# Mutating an antibody Fv against rubredoxin

The surface this antibody covers on a Sutterellaceae rubredoxin is a patch of short strands and loops. An exposed tryptophan lies among them, along with a glutamine, a leucine, and several valines, lysines and cysteines.

Target: MAQETIDRLLDRLNRERIGAETKMQCKVCWYVYDPKQGCEEFDIAPDTPFYDLPDFFTCPGCGNEKAGFIPLNSDEEPAQ

Starting antibody: VH: QITLKESGPTLVKPTQTLTLTCTFSGFSSDAQDPKDSWIRQPPGKALEWLASIFWKGKTKYNPSLKSRLTVTKDTSKNQVVLTMTNMDPVDTATYYCARSEDLKIGYWGQGTLVTVSS VL: DIQMTQSPSSLSTSVGDRVTITCRASQDIDNRLAWYQQKPGKAPKLLIYDASSLQSGVASRFSGSGSGTDFTFTISSLQPEDVATYFCQQTYSKDITFGQGTKLEIK

Folding the sequences together gives this model.
């Protein structure tokens, strides 16, 4: 398995664990991304799921990478 | 394995500027993006957050104290420095530096008591 | 900012008793709540994070529960070494706020 294939598997697993309305929190500075609010700094419209954010998305609070966000433990959509 | 130590004066007169240094030891030189914070505790009272500093020196301050606070970071010396202007006796407290990794403040310095009196 | 209100302010009870301390947030903070123990003259020690997760090396008699705005910290059987002040902290916002603390004493 190439490293690219492993990265695609990890992305699919994250999408299966992250619902469309799941809030995500930066593990470094604790900024909360709320899909309902989007993010003006990156021109992300309201109602944008975290998994649809561009790979170059960085934390508005501290600049940490997208992979450093952790889902909030609340109403996740169950994997079907 | 990471240790934090606060250093600076223990007695300050009213109106003077307090400068405290937090020195980190035991961590790698690998690029890391921790959140380092200054938190104080007046004798017998609650903890009060003062300021935090993040990657590339971005800062956040307690809004009620923002005009009096500056925090800076010197990664070459593994130090974070707090400056607090116009000290008053009500600022007498134990001052802690602390490091957050993930969503928790897991590392605290031992604290340094700063007394403000004439 | 997010205000954290603890109850009770102080508590005196006996060795072996169950201890319960509550923390209420002024807004929904999901599960982003931590509990600390602070002994006199010492720095705070993290016990619980994410409302209910036990920090490594912390005794299993300590536990936490809750989400949203209402959180509970429990010591299942009080030990003499548990005399301390306990306080909560929200980890939902980078404007860090703490509860005022609960002083725990043994009768």

All structures and binding outcomes here are computational estimates, and none has been measured. Antibody residues are labelled VH or VL and numbered sequentially along each chain; unlabelled residues belong to the target. Each mutant is compared with the parent sequence, meaning the best design so far.

1. Does VL D30Y undermine what the starting antibody does well? Prediction: No, it builds on it. The CDR-L1 aspartate rests against Leu72 and hydrogen-bonds to Ser74. Tyrosine gives up Ser74 and lies against Lys23 and Leu72, whose hydrocarbon portions probably suit a broad ring better than a small charged group. The mutation joins the parent sequence.

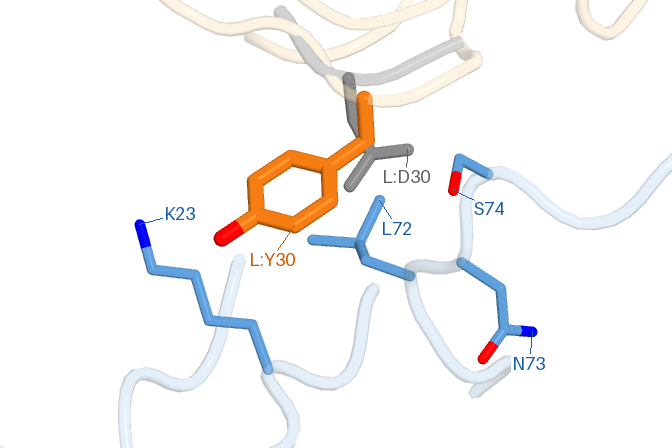
VL D30Y, with the old side chain gray, the new one orange, and target Lys23, Leu72, Asn73 and Ser74 blue. The close-ups each come from a single predicted structure, whose polar contacts are dashed; the description keeps to bonds found in a majority of the models.

2. Might the VL R32M mutant bind more poorly? Prediction: Yes, far poorer binding is expected. This CDR-L1 arginine hydrogen-bonds to Gln25 and the Pro71 backbone while leaning on Leu72. The mutant cannot be placed reliably on the target, plausibly because methionine's side chain can donate neither bond.

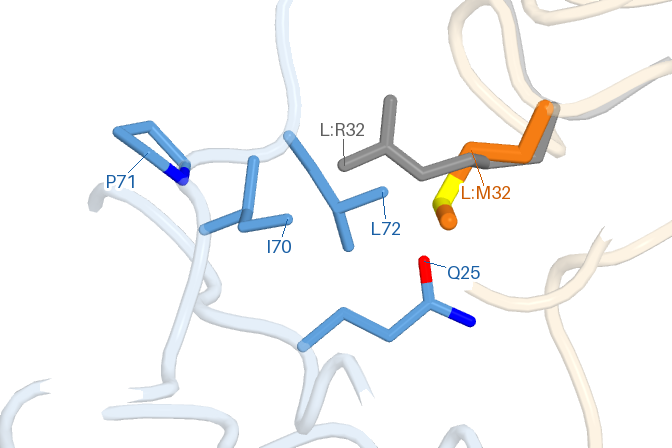
VL R32M overlaid on the parent's pose, with target Gln25, Ile70, Pro71 and Leu72.

3. Does the VL S52R mutant hold the target more tightly? Prediction: Seemingly not; its grip stays similar. Neither residue makes lasting contact from this CDR-L2 position. Elsewhere, VH Trp55 meets Cys62 and VL Lys94 meets Trp30, without evident benefit. Serine stays.

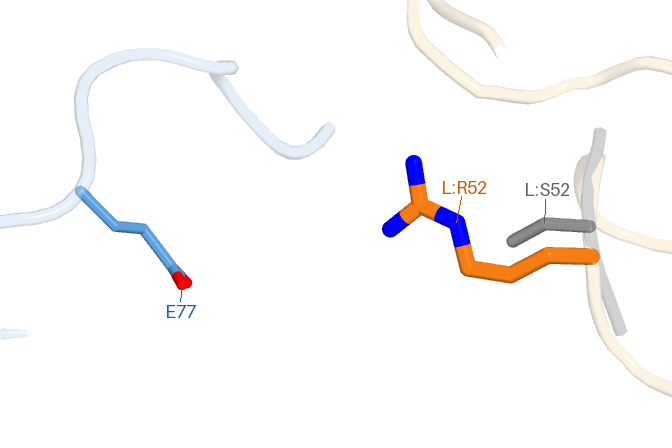
VL S52R with target Glu77.

4. Does VL S53D damage the interface? Prediction: No, binding likely holds. This CDR-L2 site has no stable contact as either serine or aspartate, so the added charge presumably has little to act on. The parent sequence is unchanged.

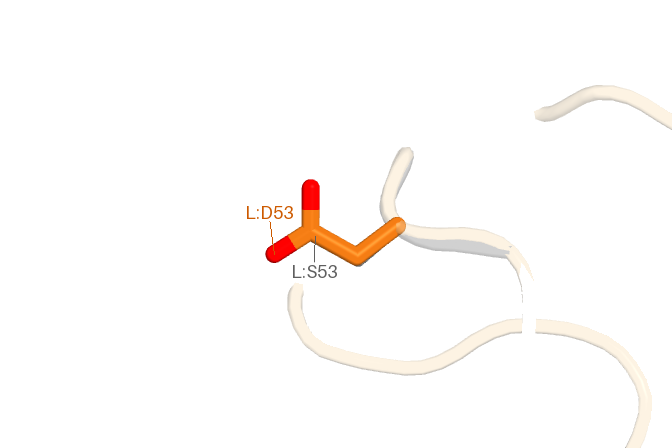
VL S53D, with the parent antibody overlaid on the mutant's pose.

5. Does VL T91S undercut the parent sequence? Prediction: No, it keeps pace. Both CDR-L3 residues touch Trp30 and hydrogen-bond to Gln25 through their own backbone, and VH Ile105 gains contact with Trp30 in the mutant. Threonine is retained, though its extra methyl group appears dispensable.

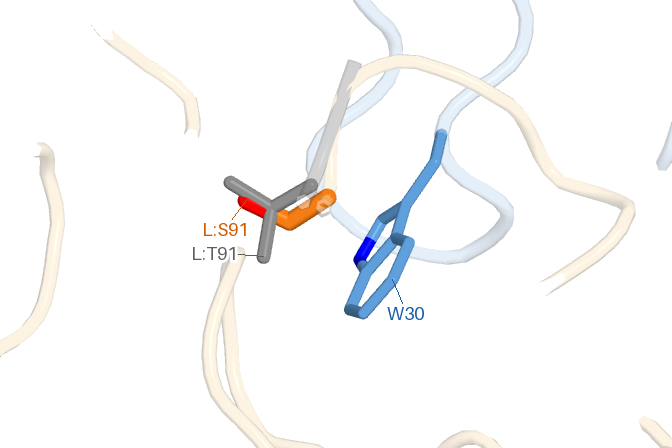
VL T91S with target Trp30.

6. Should we expect weaker binding from VH K35W? Prediction: Yes, it should bind more weakly. The CDR-H1 lysine sits against Trp30. Tryptophan keeps that contact, reaches Val28 and Cys29, and hydrogen-bonds to the Val28 backbone. Elsewhere, VL Arg32 gains a bond to the Ile70 backbone, but VL Tyr92 loses its bond to Lys23. The bulky ring may shift the wider interface enough to outweigh its new contacts.

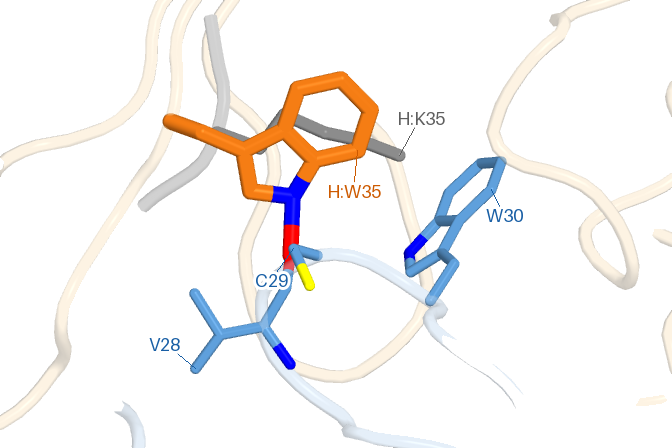
VH K35W with target Val28, Cys29 and Trp30.

7. Does VL R32N tighten the antibody's hold? Prediction: Seemingly not; its grip loosens sharply. As with methionine, no dependable bound arrangement emerges. Asparagine can donate hydrogen bonds, but it is probably too short to bridge Gln25 and Pro71, and it lacks arginine's charge.

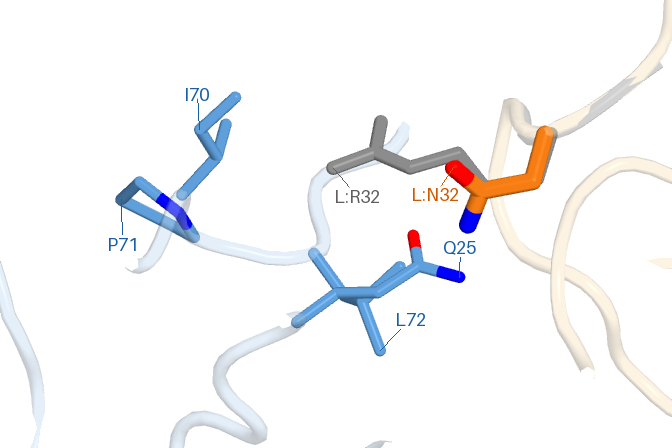
VL R32N overlaid on the parent's pose, with target Gln25, Ile70, Pro71 and Leu72.

8. Is VL S93G harmful to the interface? Prediction: No, binding is likely preserved. The CDR-L3 serine only grazes Gln25 and Trp30, and glycine still brushes Trp30, so there seems little to lose locally. VH Asp33 parts from Val28 at no apparent cost. The mutation is not carried forward.

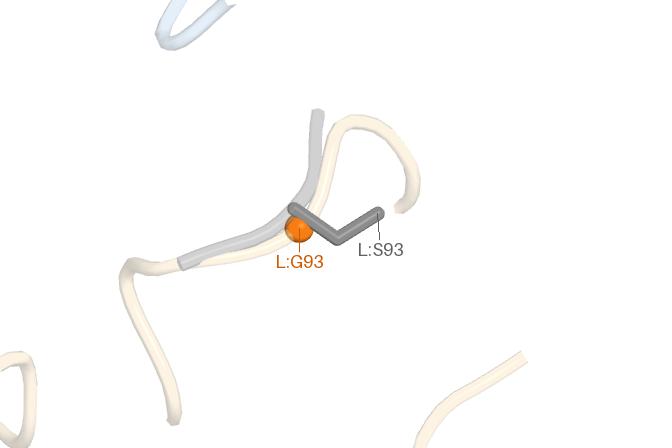
The site of VL S93G.

9. Does VL K94G undermine the parent's strengths? Prediction: No, it improves on them greatly. The CDR-L3 lysine skims Cys29, Trp30, Tyr31 and Gly61; glycine skims only the first two, and VH Asp33 loses contact with Val28. These contacts do not explain the gain. Glycine may relax the loop, or remove a charge that has no good partner. This mutant becomes the parent sequence.

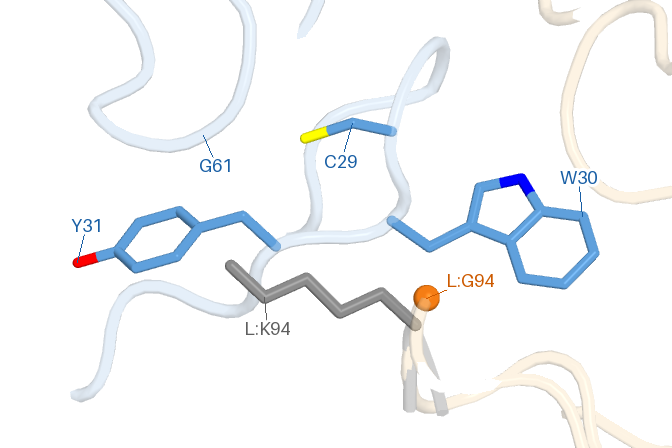
VL K94G with target Cys29, Trp30, Tyr31 and Gly61.

10. Might VH F54W make a poorer binder? Prediction: Yes, poorer binding is expected. Both rings lie against Val28, Cys29 and Cys62 from CDR-H2, so the contacts alone give no reason. Perhaps phenylalanine already fits this nonpolar patch and the larger ring sits less comfortably.

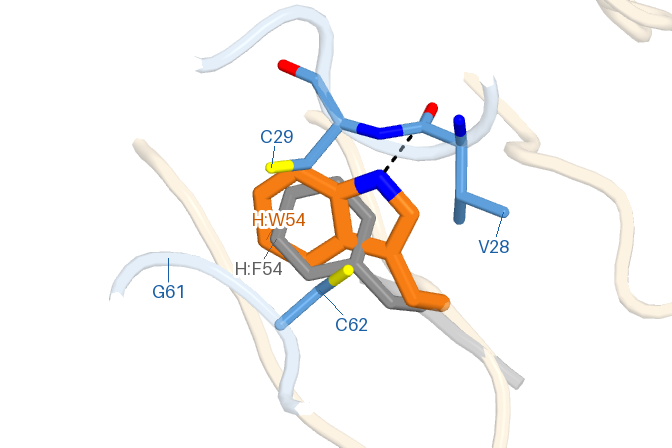
VH F54W with target Val28, Cys29, Gly61 and Cys62.

11. Does the VL I96M mutant cling more firmly? Prediction: Apparently not; its hold is about the same. Either residue presses against Trp30 from CDR-L3, suggesting that this site accepts more than one hydrophobic shape. Isoleucine stays.

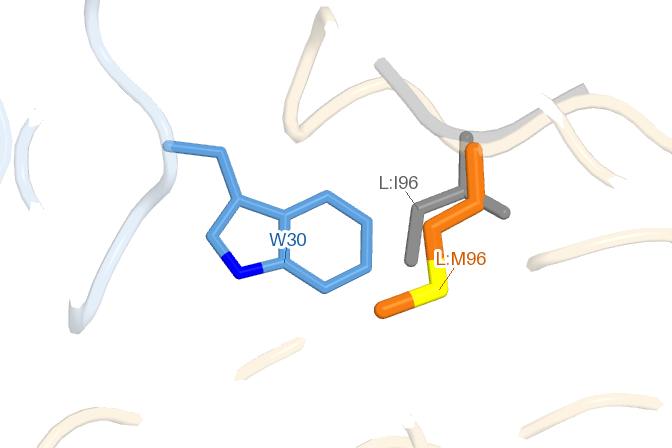
VL I96M with target Trp30.

12. Can we tell whether VL Y92R damages the interface? Prediction: Yes, binding likely suffers badly. The CDR-L3 tyrosine hydrogen-bonds to Lys23 and covers Val32 and Leu72. Arginine keeps the Val32 contact and this position's backbone bond to Gln25, but loses Leu72 and trades the Lys23 bond for a nearby like charge. Repulsion and lost packing probably both matter, and a new bond from VL Tyr30 to Lys23 does not compensate.

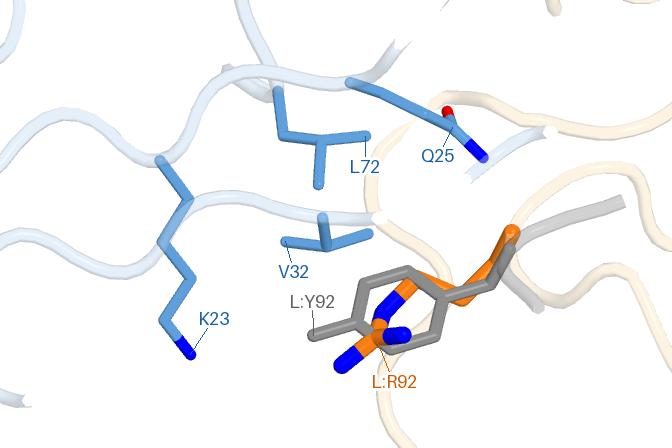
VL Y92R with target Lys23, Gln25, Val32 and Leu72.

13. Does VH W55M set the parent sequence back? Prediction: No, it stays level. The CDR-H2 tryptophan makes only glancing contact with Asn64, and methionine finds no consistent partner. The ring seems to contribute little in this parent, though it is retained.

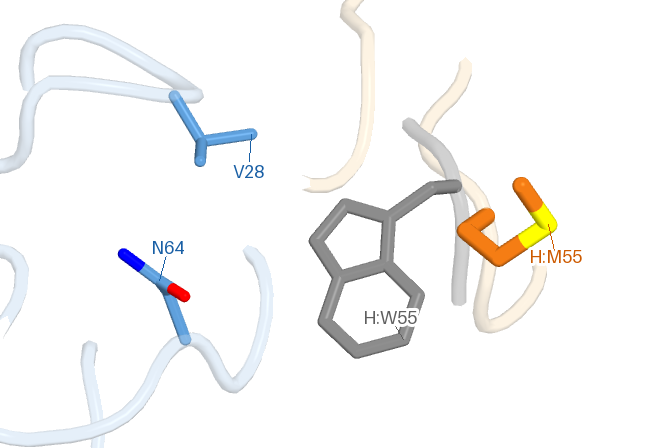
VH W55M with target Val28 and Asn64.

14. Might the VH K35A mutant bind less well? Prediction: No; it should bind better. Alanine gives up lysine's contact with Trp30 and just brushes Val28. Around it, VH Trp55 gains a hydrogen bond to Asn64, VH Leu103 meets Lys27 and VH Ile105 meets Trp30, although the VH Asp102 backbone loses its bond to Trp30. Given tryptophan's poorer showing here, a small residue may let neighbouring loops settle onto the target. The mutation is kept.

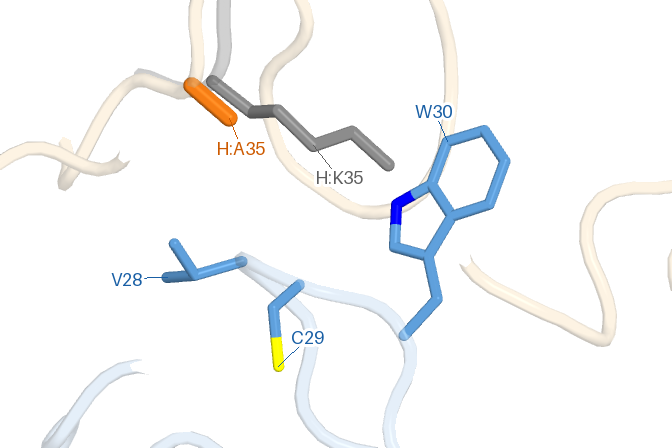
VH K35A with target Val28, Cys29 and Trp30.

15. Does VH T59S give a tighter grip? Prediction: Seemingly not; the grip is much the same. Neither residue engages the target consistently from this CDR-H2 position, which probably explains the indifference. Threonine stays.

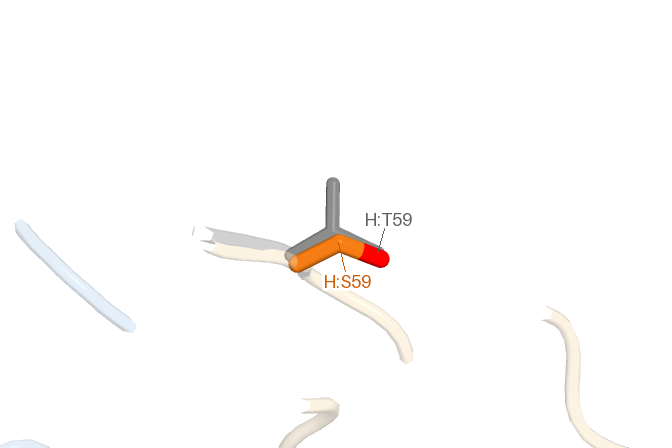
The site of VH T59S.

The best design combines VL D30Y, VL K94G and VH K35A. It is predicted to bind far better than the starting antibody, and its interface is modelled with confidence.

Final antibody: VH: QITLKESGPTLVKPTQTLTLTCTFSGFSSDAQDPADSWIRQPPGKALEWLASIFWKGKTKYNPSLKSRLTVTKDTSKNQVVLTMTNMDPVDTATYYCARSEDLKIGYWGQGTLVTVSS VL: DIQMTQSPSSLSTSVGDRVTITCRASQDIYNRLAWYQQKPGKAPKLLIYDASSLQSGVASRFSGSGSGTDFTFTISSLQPEDVATYFCQQTYSGDITFGQGTKLEIK

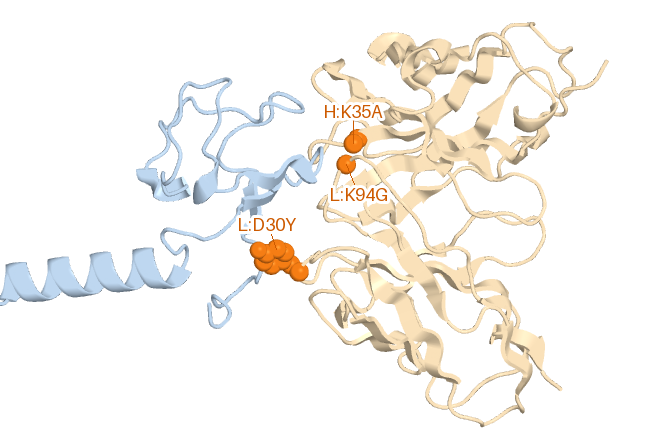
The final complex, with the target pale blue, the antibody pale orange and the mutated side chains as orange spheres.

What does this rubredoxin want from a binder? On the VL side, the predictions favor a long, positively charged hydrogen-bond donor, VL Arg32, reaching Gln25 and the Pro71 backbone. They also favor tyrosines at VL 30 and VL 92 against Lys23 and Leu72, with the backbones of VL 91 and VL 92 holding Gln25. Trp30 is met by hydrophobic side chains at VH 103, VH 105 and VL 96, while the patch of Val28, Cys29 and Cys62 prefers phenylalanine to tryptophan at VH 54.

Near Cys29 and Trp30, the predictions favor small residues over lysine: alanine at VH 35 and glycine at VL 94. They argue against extra bulk at VH 35 or VH 54, a positive charge facing Lys23 from VL 92, and shorter, neutral replacements for VL Arg32. The mutations tried at positions with no lasting contact, VL 52, VL 53 and VH 59, leave predicted binding about where it is.